A phosphate-handling site poses an awkward chemical problem: its charged and polar groups lie beside exposed aromatic rings, so a binder must satisfy the former while covering the latter. The target here was SixA, a phosphohistidine phosphatase from Flavobacteriales, and the binder was a helical miniprotein of 93 residues. All structures and binding outcomes below came from computational prediction, not measurement.

Target sequence: MKELILFRHGKSRWDEQVEDHHRSINDRGIERTTAVAQYLQIHQDLNDYTLYSSTAKRAKQTAEISASIWSKKEIIYDEKLYTFSTSELVKWIKTIPTQNKIILFGHNPCFTHFINTFTDDYLDNLWTSGVAIMQFEQVEWSKLRKGKLKHLVNPKEILI

Starting binder: SAEEKAKILKEKFEKLKKKVLSMNDEEKEKNFDLLDEFLDYMEELVENGKLDKSAKPLINLIVSFFLEIFEDMPGLSPLRRKASEIAEEFESQ

Here is the predicted structure of the unmutated complex.
């Protein structure tokens, strides 16, 4: 049984004079990511999850906030996860060797399209700081097929 | 040339970005046609092979902008969908 959590990066700044790869999350992104990470800590067993992240600054920051809240010591960064292509994301996921439970910090549109392709659900848009929890019956990531969308977390619905 | 087309696209995007960042949500929705016309321009460049792989950072920046700035606006869902489709087409070619 394989489990995949897609965690889209927090809402980012557009007032920096930097390339896209280096844009930071904004204060709202910090607040919403914190709330979602705390929600997952309460409602999801995260002990066996391996954390992977895009190298984009906004994804790194989202992963670091979350890892701090979950007391996770390691985040594995991969430049190939800085992608907007669904086919490249699927290719990357199929290369995961032995880990059964993965949290992936990354980007739309490929996160939304992945969910729509590999589950029976339809999303218009996975929100910034939004989370999708999916479960797959395949024994190996290399044989990835359609799975089940177990939970969808909208940061705007859980903020108090 | 592909380089010239990318430069023009970048200039058009920077002007659009400045306008959009000064808008509130109501103004953004009122400007659907302006936003859609920009995406039509970008789509034409991509579909007709007028950009090469060096434009990938620019395409990513523009698509990220449309997906993030308008994420809370259901009336602008067609623009987010169009931006996503353009990104997928560019990557496939």
């Amino acid at each position: 049984m394989k489990e995949l959590i897609l965690f889209r990066h927090g809402k980012s700044r557009w007032d920096e004079q930097v390339e896209d790869h280096h844009r930071s999350i904004n204060d709202r992104g910090i607040e919403r990511t914190t709330a979602v990470a705390q929600y997952l800590q309460i409602h999801q067993d995260l002990n066996d999850y391996t954390l992977y992240s895009s190298t984009a600054k906004r994804a790194k920051q989202t992963a670091e906030i979350s890892a701090s809240i979950w007391s996770k010591k390691e985040i594995i960064y991969d430049e190939k996860l800085y992608t907007f292509s669904t086919s490249e994301l699927v290719k990357w996921i199929k290369t995961i060797p032995t880990q059964n439970k993965i949290i992936l910090f990354g980007h739309n549109p490929c996160f939304t399209h992945f969910i729509n392709t590999f589950t029976d659900d339809y999303l218009d848009n996975l929100w910034t700081s939004g989370v999708a929890i999916m479960q797959f019956e395949q024994v190996e990531w290399s044989k990835l097929r359609k799975g089940k969308l177990k939970h969808l977390v909208n940061p705007k619905e859980i903020l108090i | 040339s592909a380089e010239e087309k990318a430069k023009i696209l970048k200039e058009k995007f920077e002007k659009l970005k400045k306008k959009v960042l000064s808008m509130n949500d109501e103004e953004k929705e009122k400007n659907f046609d302006l936003l859609d016309e920009f995406l039509d321009y970008m789509e034409e460049l991509v579909e007709n092979g007028k950009l090469d792989k060096s434009a990938k950072p620019l395409i990513n920046l523009i698509v990220s902008f449309f997906l993030e700035i308008f994420e809370d606006m259901p009336g602008l869902s067609p623009l987010r969908r169009k931006a996503s489709e353009i990104a997928e087409e560019f990557e496939s070619q």

The binder's third helix lay across target W14 and F84. Binder E68 and E71 met the target's basic R8, K11 and R23, while the fourth helix reached target D124, T86 and H113. Each step was compared with the parent, the best design up to that point.

The first step, L61Q with R80F, was predicted to reduce affinity. In the third helix, L61 had rested against target W14 and D20; in the fourth, R80 had formed a salt bridge with target D124. Phenylalanine cannot replace that charge pairing, but the complex could not be modelled reliably, and neither substitution could be blamed alone.

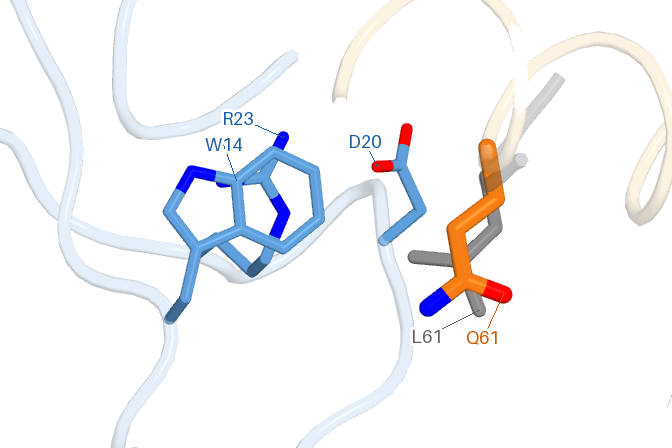
L61Q near target W14, D20 and R23, with the old side chain gray, the new one orange and target residues blue. Dashes in these pictures mark polar contacts in a single prediction; only those that persist from model to model count as bonds in the text.

With F65Q and I69M, both in the third helix, modelled binding came out about equal to the parent's. Q65 kept contact with target W14 and added a hydrogen bond to target D20, while M69 reached further onto W14. Binder L61 and S64 left that ring, however, so gains and losses may have cancelled. The parent was retained.

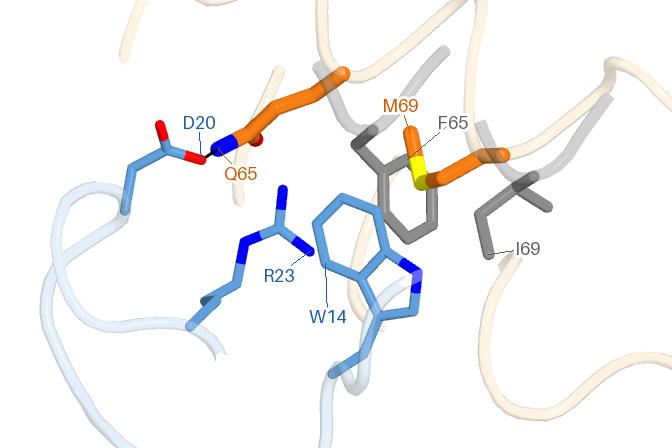
F65Q and I69M beside target W14, D20 and R23.

After R81H and E91T, in the fourth helix, predicted binding improved. H81 hydrogen-bonded to target D124 where arginine had made a salt bridge, and T91 touched target S85 as glutamate had. Removing a negative charge near target E88 may have helped, though the contacts offered no clear explanation. Both substitutions were carried forward.

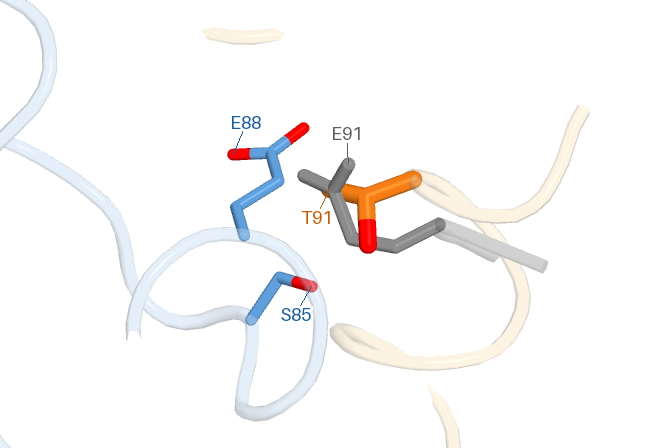
E91T with target S85 and E88.

For S64V with I69L, expected binding was far lower, and no dependable binding arrangement emerged. Both third-helix residues had touched target W14, and S64 had also hydrogen-bonded to target R58. Valine lacks the hydroxyl and adds a branch, which plausibly suited this polar spot poorly, although I69L may have contributed.

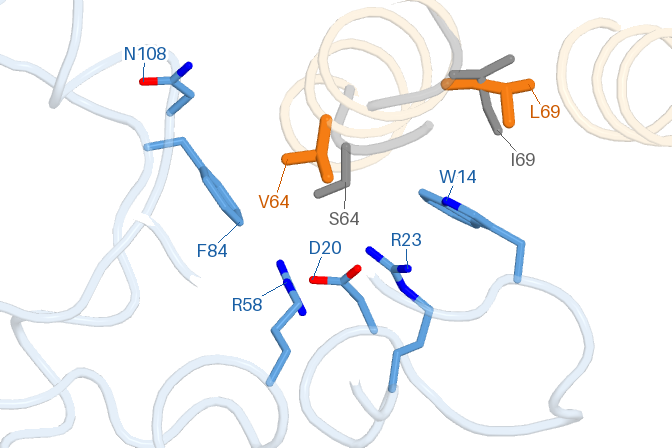
S64V and I69L among target W14, D20, R23 and R58.

The pair F65M and S84N was classed as strongly affinity-reducing in the prediction, again without a trustworthy complex. F65 had lain against target W14, and S84, in the fourth helix, against target P109. Since glutamine had been tolerated at 65, losing the ring seemed an insufficient explanation; crowding by the larger N84 was one possibility.

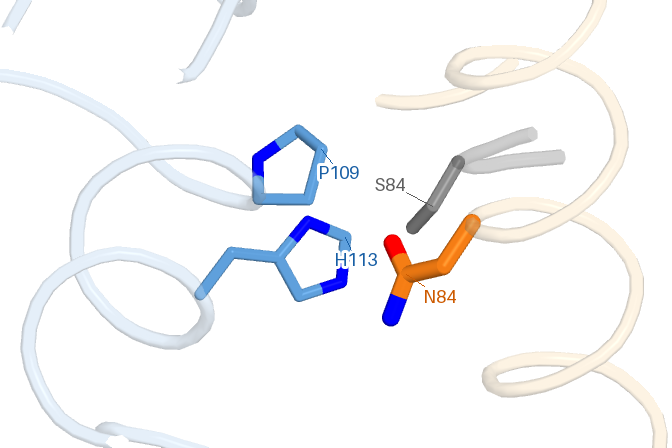
S84N beside target P109 and H113.

With L61R and E68Y, computed binding came out far weaker, and the binder's placement was uncertain. E68 had hydrogen-bonded to the side chain and backbone of target S12 and paired with target R23. Tyrosine offered bulk without negative charge, while arginine put a positive charge where L61 had covered target W14. Either could have been disruptive.

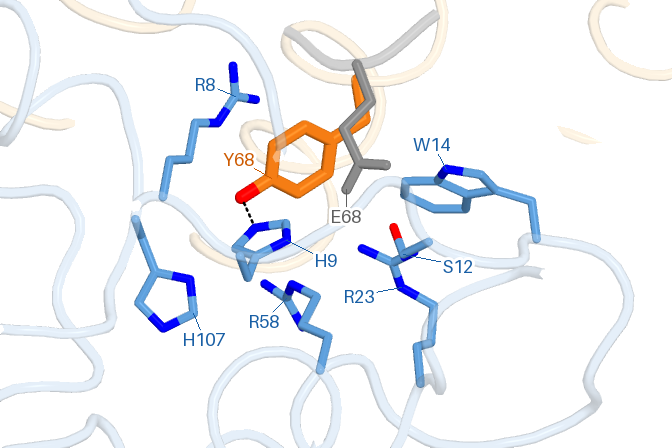
E68Y among target R8, S12, W14, R23 and R58.

Modelled binding deteriorated sharply after L67Y and E68Q. Y67 still lay on target N108 and P109, as leucine had. Q68 preserved the hydrogen bonds to target S12 but lost the R23 salt bridge. This suggested that the charge at 68 mattered beyond hydrogen bonding, although the bulkier Y67 was a confounder and binder E88 also lost a hydrogen bond to target T86.

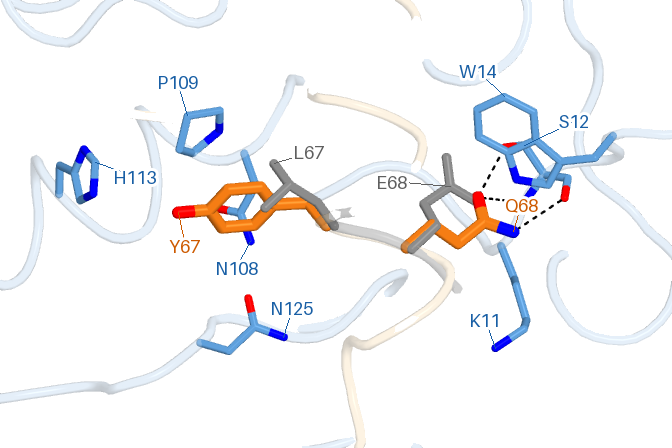
E68Q and L67Y with target K11, S12, W14, N108 and P109.

For E37K with N60L, predicted binding was far higher. Position 37, in the second helix, made no consistent target contact before or after. In the third helix, N60 had touched only target F84, whereas L60 covered Y82 as well, and binder A87 now also met F84. Burying aromatic surface under leucine was the likeliest explanation, though it was not isolated here. This design became the parent.

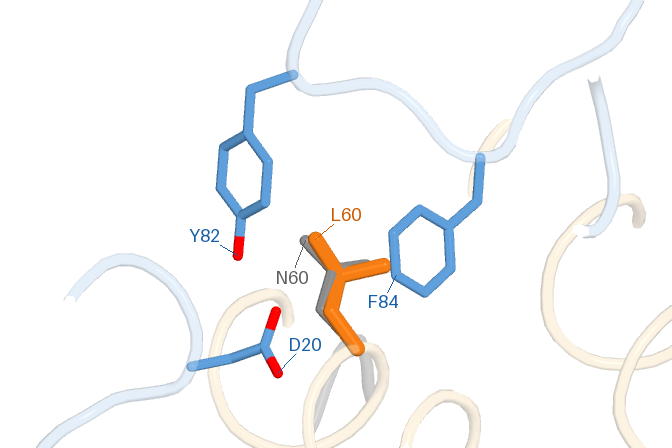
N60L near target D20, Y82 and F84.

F65H with S77A was predicted to be affinity-reducing. H65 stayed on target W14 and hydrogen-bonded to target D20, but A77, in the fourth helix, could not keep serine's hydrogen bond to target D124. The binder also shifted, taking L60 off target Y82 and L61 off W14, so the new polar contact apparently did not repay the losses.

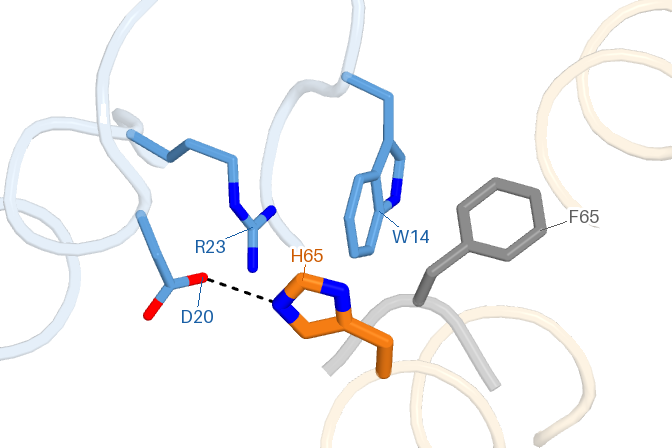
F65H beside target W14, D20 and R23.

With L21I and R80Q, expected binding came out much weaker. I21, in the first helix, made fuller contact with target W14 than leucine had. Q80, however, gave up the salt bridge to target D124 and only grazed N125, and the hydrogen bond from binder S77 to D124 vanished too. As in the first step, removing R80 accompanied a decline, suggesting that this aspartate needed a positive partner.

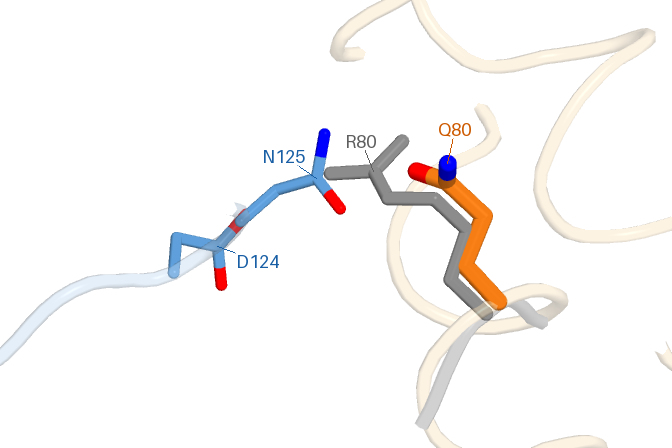
R80Q with target D124 and N125.

After L61D and S84R, computed binding deteriorated greatly. D61 gained a salt bridge to target R23, but left W14 and sat close to the like charge of target D20. R84 kept contact with target P109 and hydrogen-bonded to the backbone of D124, while binder E88 lost its hydrogen bonds to target T86. Repulsion at 61 and crowding at 84 were both plausible costs.

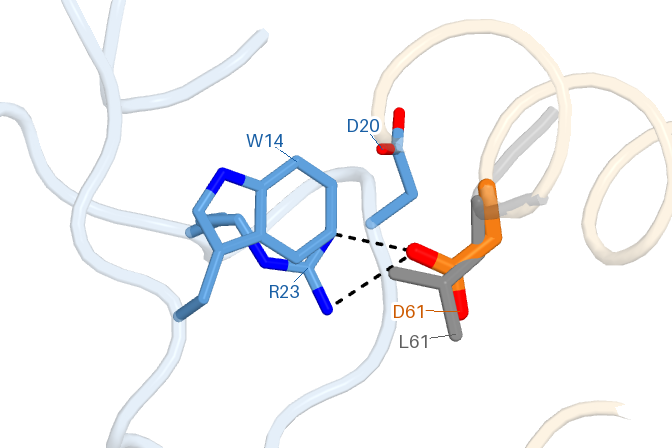
L61D near target W14, D20 and R23.

For E68L with E88A, modelled binding was far lower, with no reliable placement of the binder. E68 had engaged target S12 and R23, and E88, in the fourth helix, had hydrogen-bonded to target T86 and H113. Nonpolar side chains could sustain neither network, and their separate costs remained unknown.

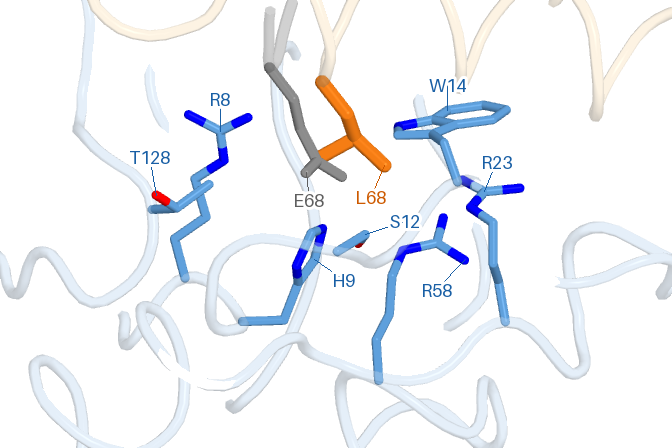
E68L among target R8, H9, S12, W14 and R23.

The combination of L60N and L61Q was classed as reducing predicted affinity. N60 still touched target F84 but exchanged leucine's packing against Y82 for a hydrogen bond. Q61 kept contact with target D20 and lost W14. Both substitutions thus withdrew cover from aromatic rings, consistent with leucine having been useful at 60.

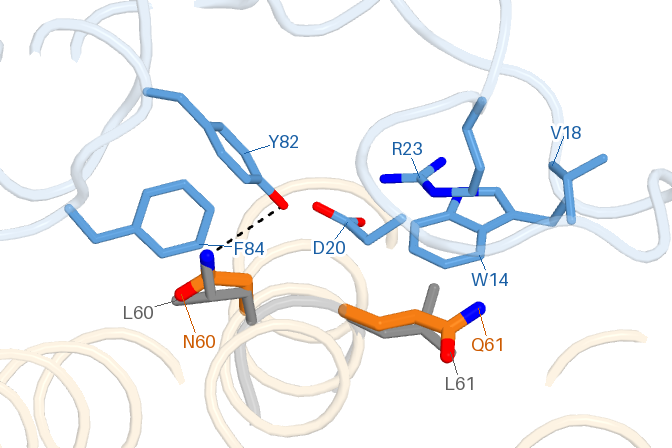
L60N and L61Q with target W14, D20, Y82 and F84.

With P57R and S77R, computed binding came out weaker. In the third helix, P57 had only brushed target D20, whereas R57 hydrogen-bonded to the backbone of target Y82. R77 turned a hydrogen bond with target D124 into a salt bridge. Yet the binder moved, and L60, L61 and V63 left target Y82, W14 and F84, respectively. Their new contacts elsewhere apparently did not compensate.

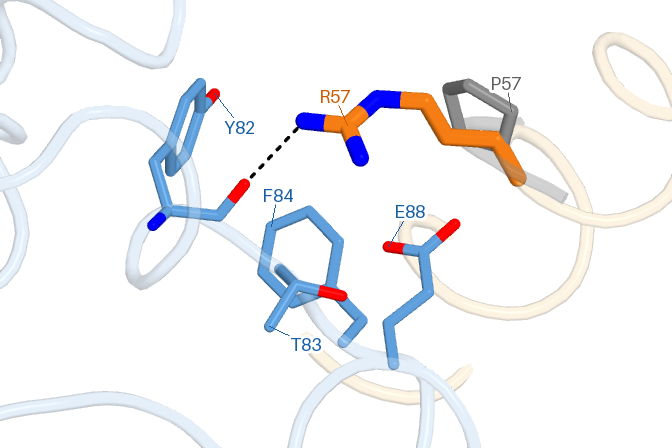
P57R near target Y82, T83 and F84, with the old binder overlaid on the new pose.

After A6L and L61Q, predicted binding improved, and both were kept. Position 6, in the first helix, had no persistent target contact either way. Q61 preserved leucine's contacts with target W14 and D20 and added a hydrogen bond to the backbone of target V18. Its earlier appearances had coincided with the loss of R80 or L60, which may have masked a benefit, though an indirect effect of A6L could not be excluded.

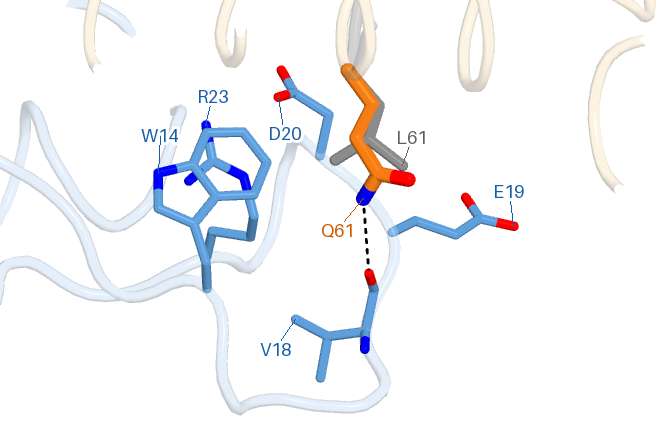
L61Q with target W14, V18, D20 and R23.

This design was the best overall, carrying A6L, E37K, N60L, L61Q, R81H and E91T. Its interface was modelled with confidence, and its predicted binding was far better than the starting binder's.

Final binder: SAEEKLKILKEKFEKLKKKVLSMNDEEKEKNFDLLDKFLDYMEELVENGKLDKSAKPLILQIVSFFLEIFEDMPGLSPLRHKASEIAEEFTSQ

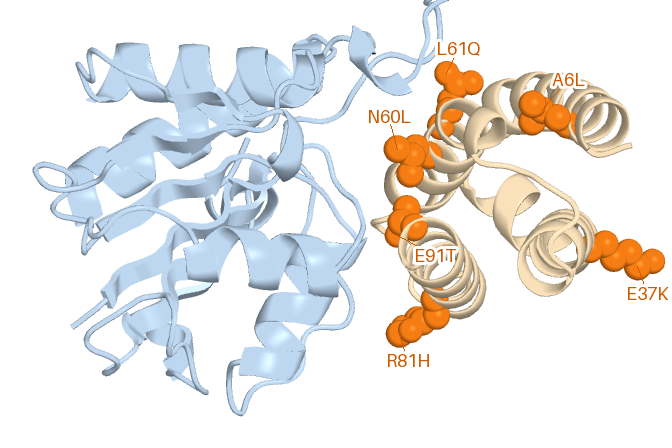
The final complex, with the target pale blue, the binder pale orange and side chains that differ from the start as orange spheres.

Because substitutions came in pairs, the lessons remained inferences. The predictions favored leucine at binder position 60 over target Y82 and F84, and at 61 a neutral side chain able to cover target W14, with glutamine adding a hydrogen bond. They favored glutamate at 68 for target S12 and R23, and R80, supported by S77 and H81, for target D124. Small serines suited 64 and 84, while 65 tolerated glutamine alongside I69M. Binder E71, never varied, paired with target R8 and K11, and E88 held target T86 and H113. The changes to avoid were removing the charge at 68 or 80, adding a charge at 61, enlarging 64 or 84, and gaining polar contacts at the expense of established aromatic packing.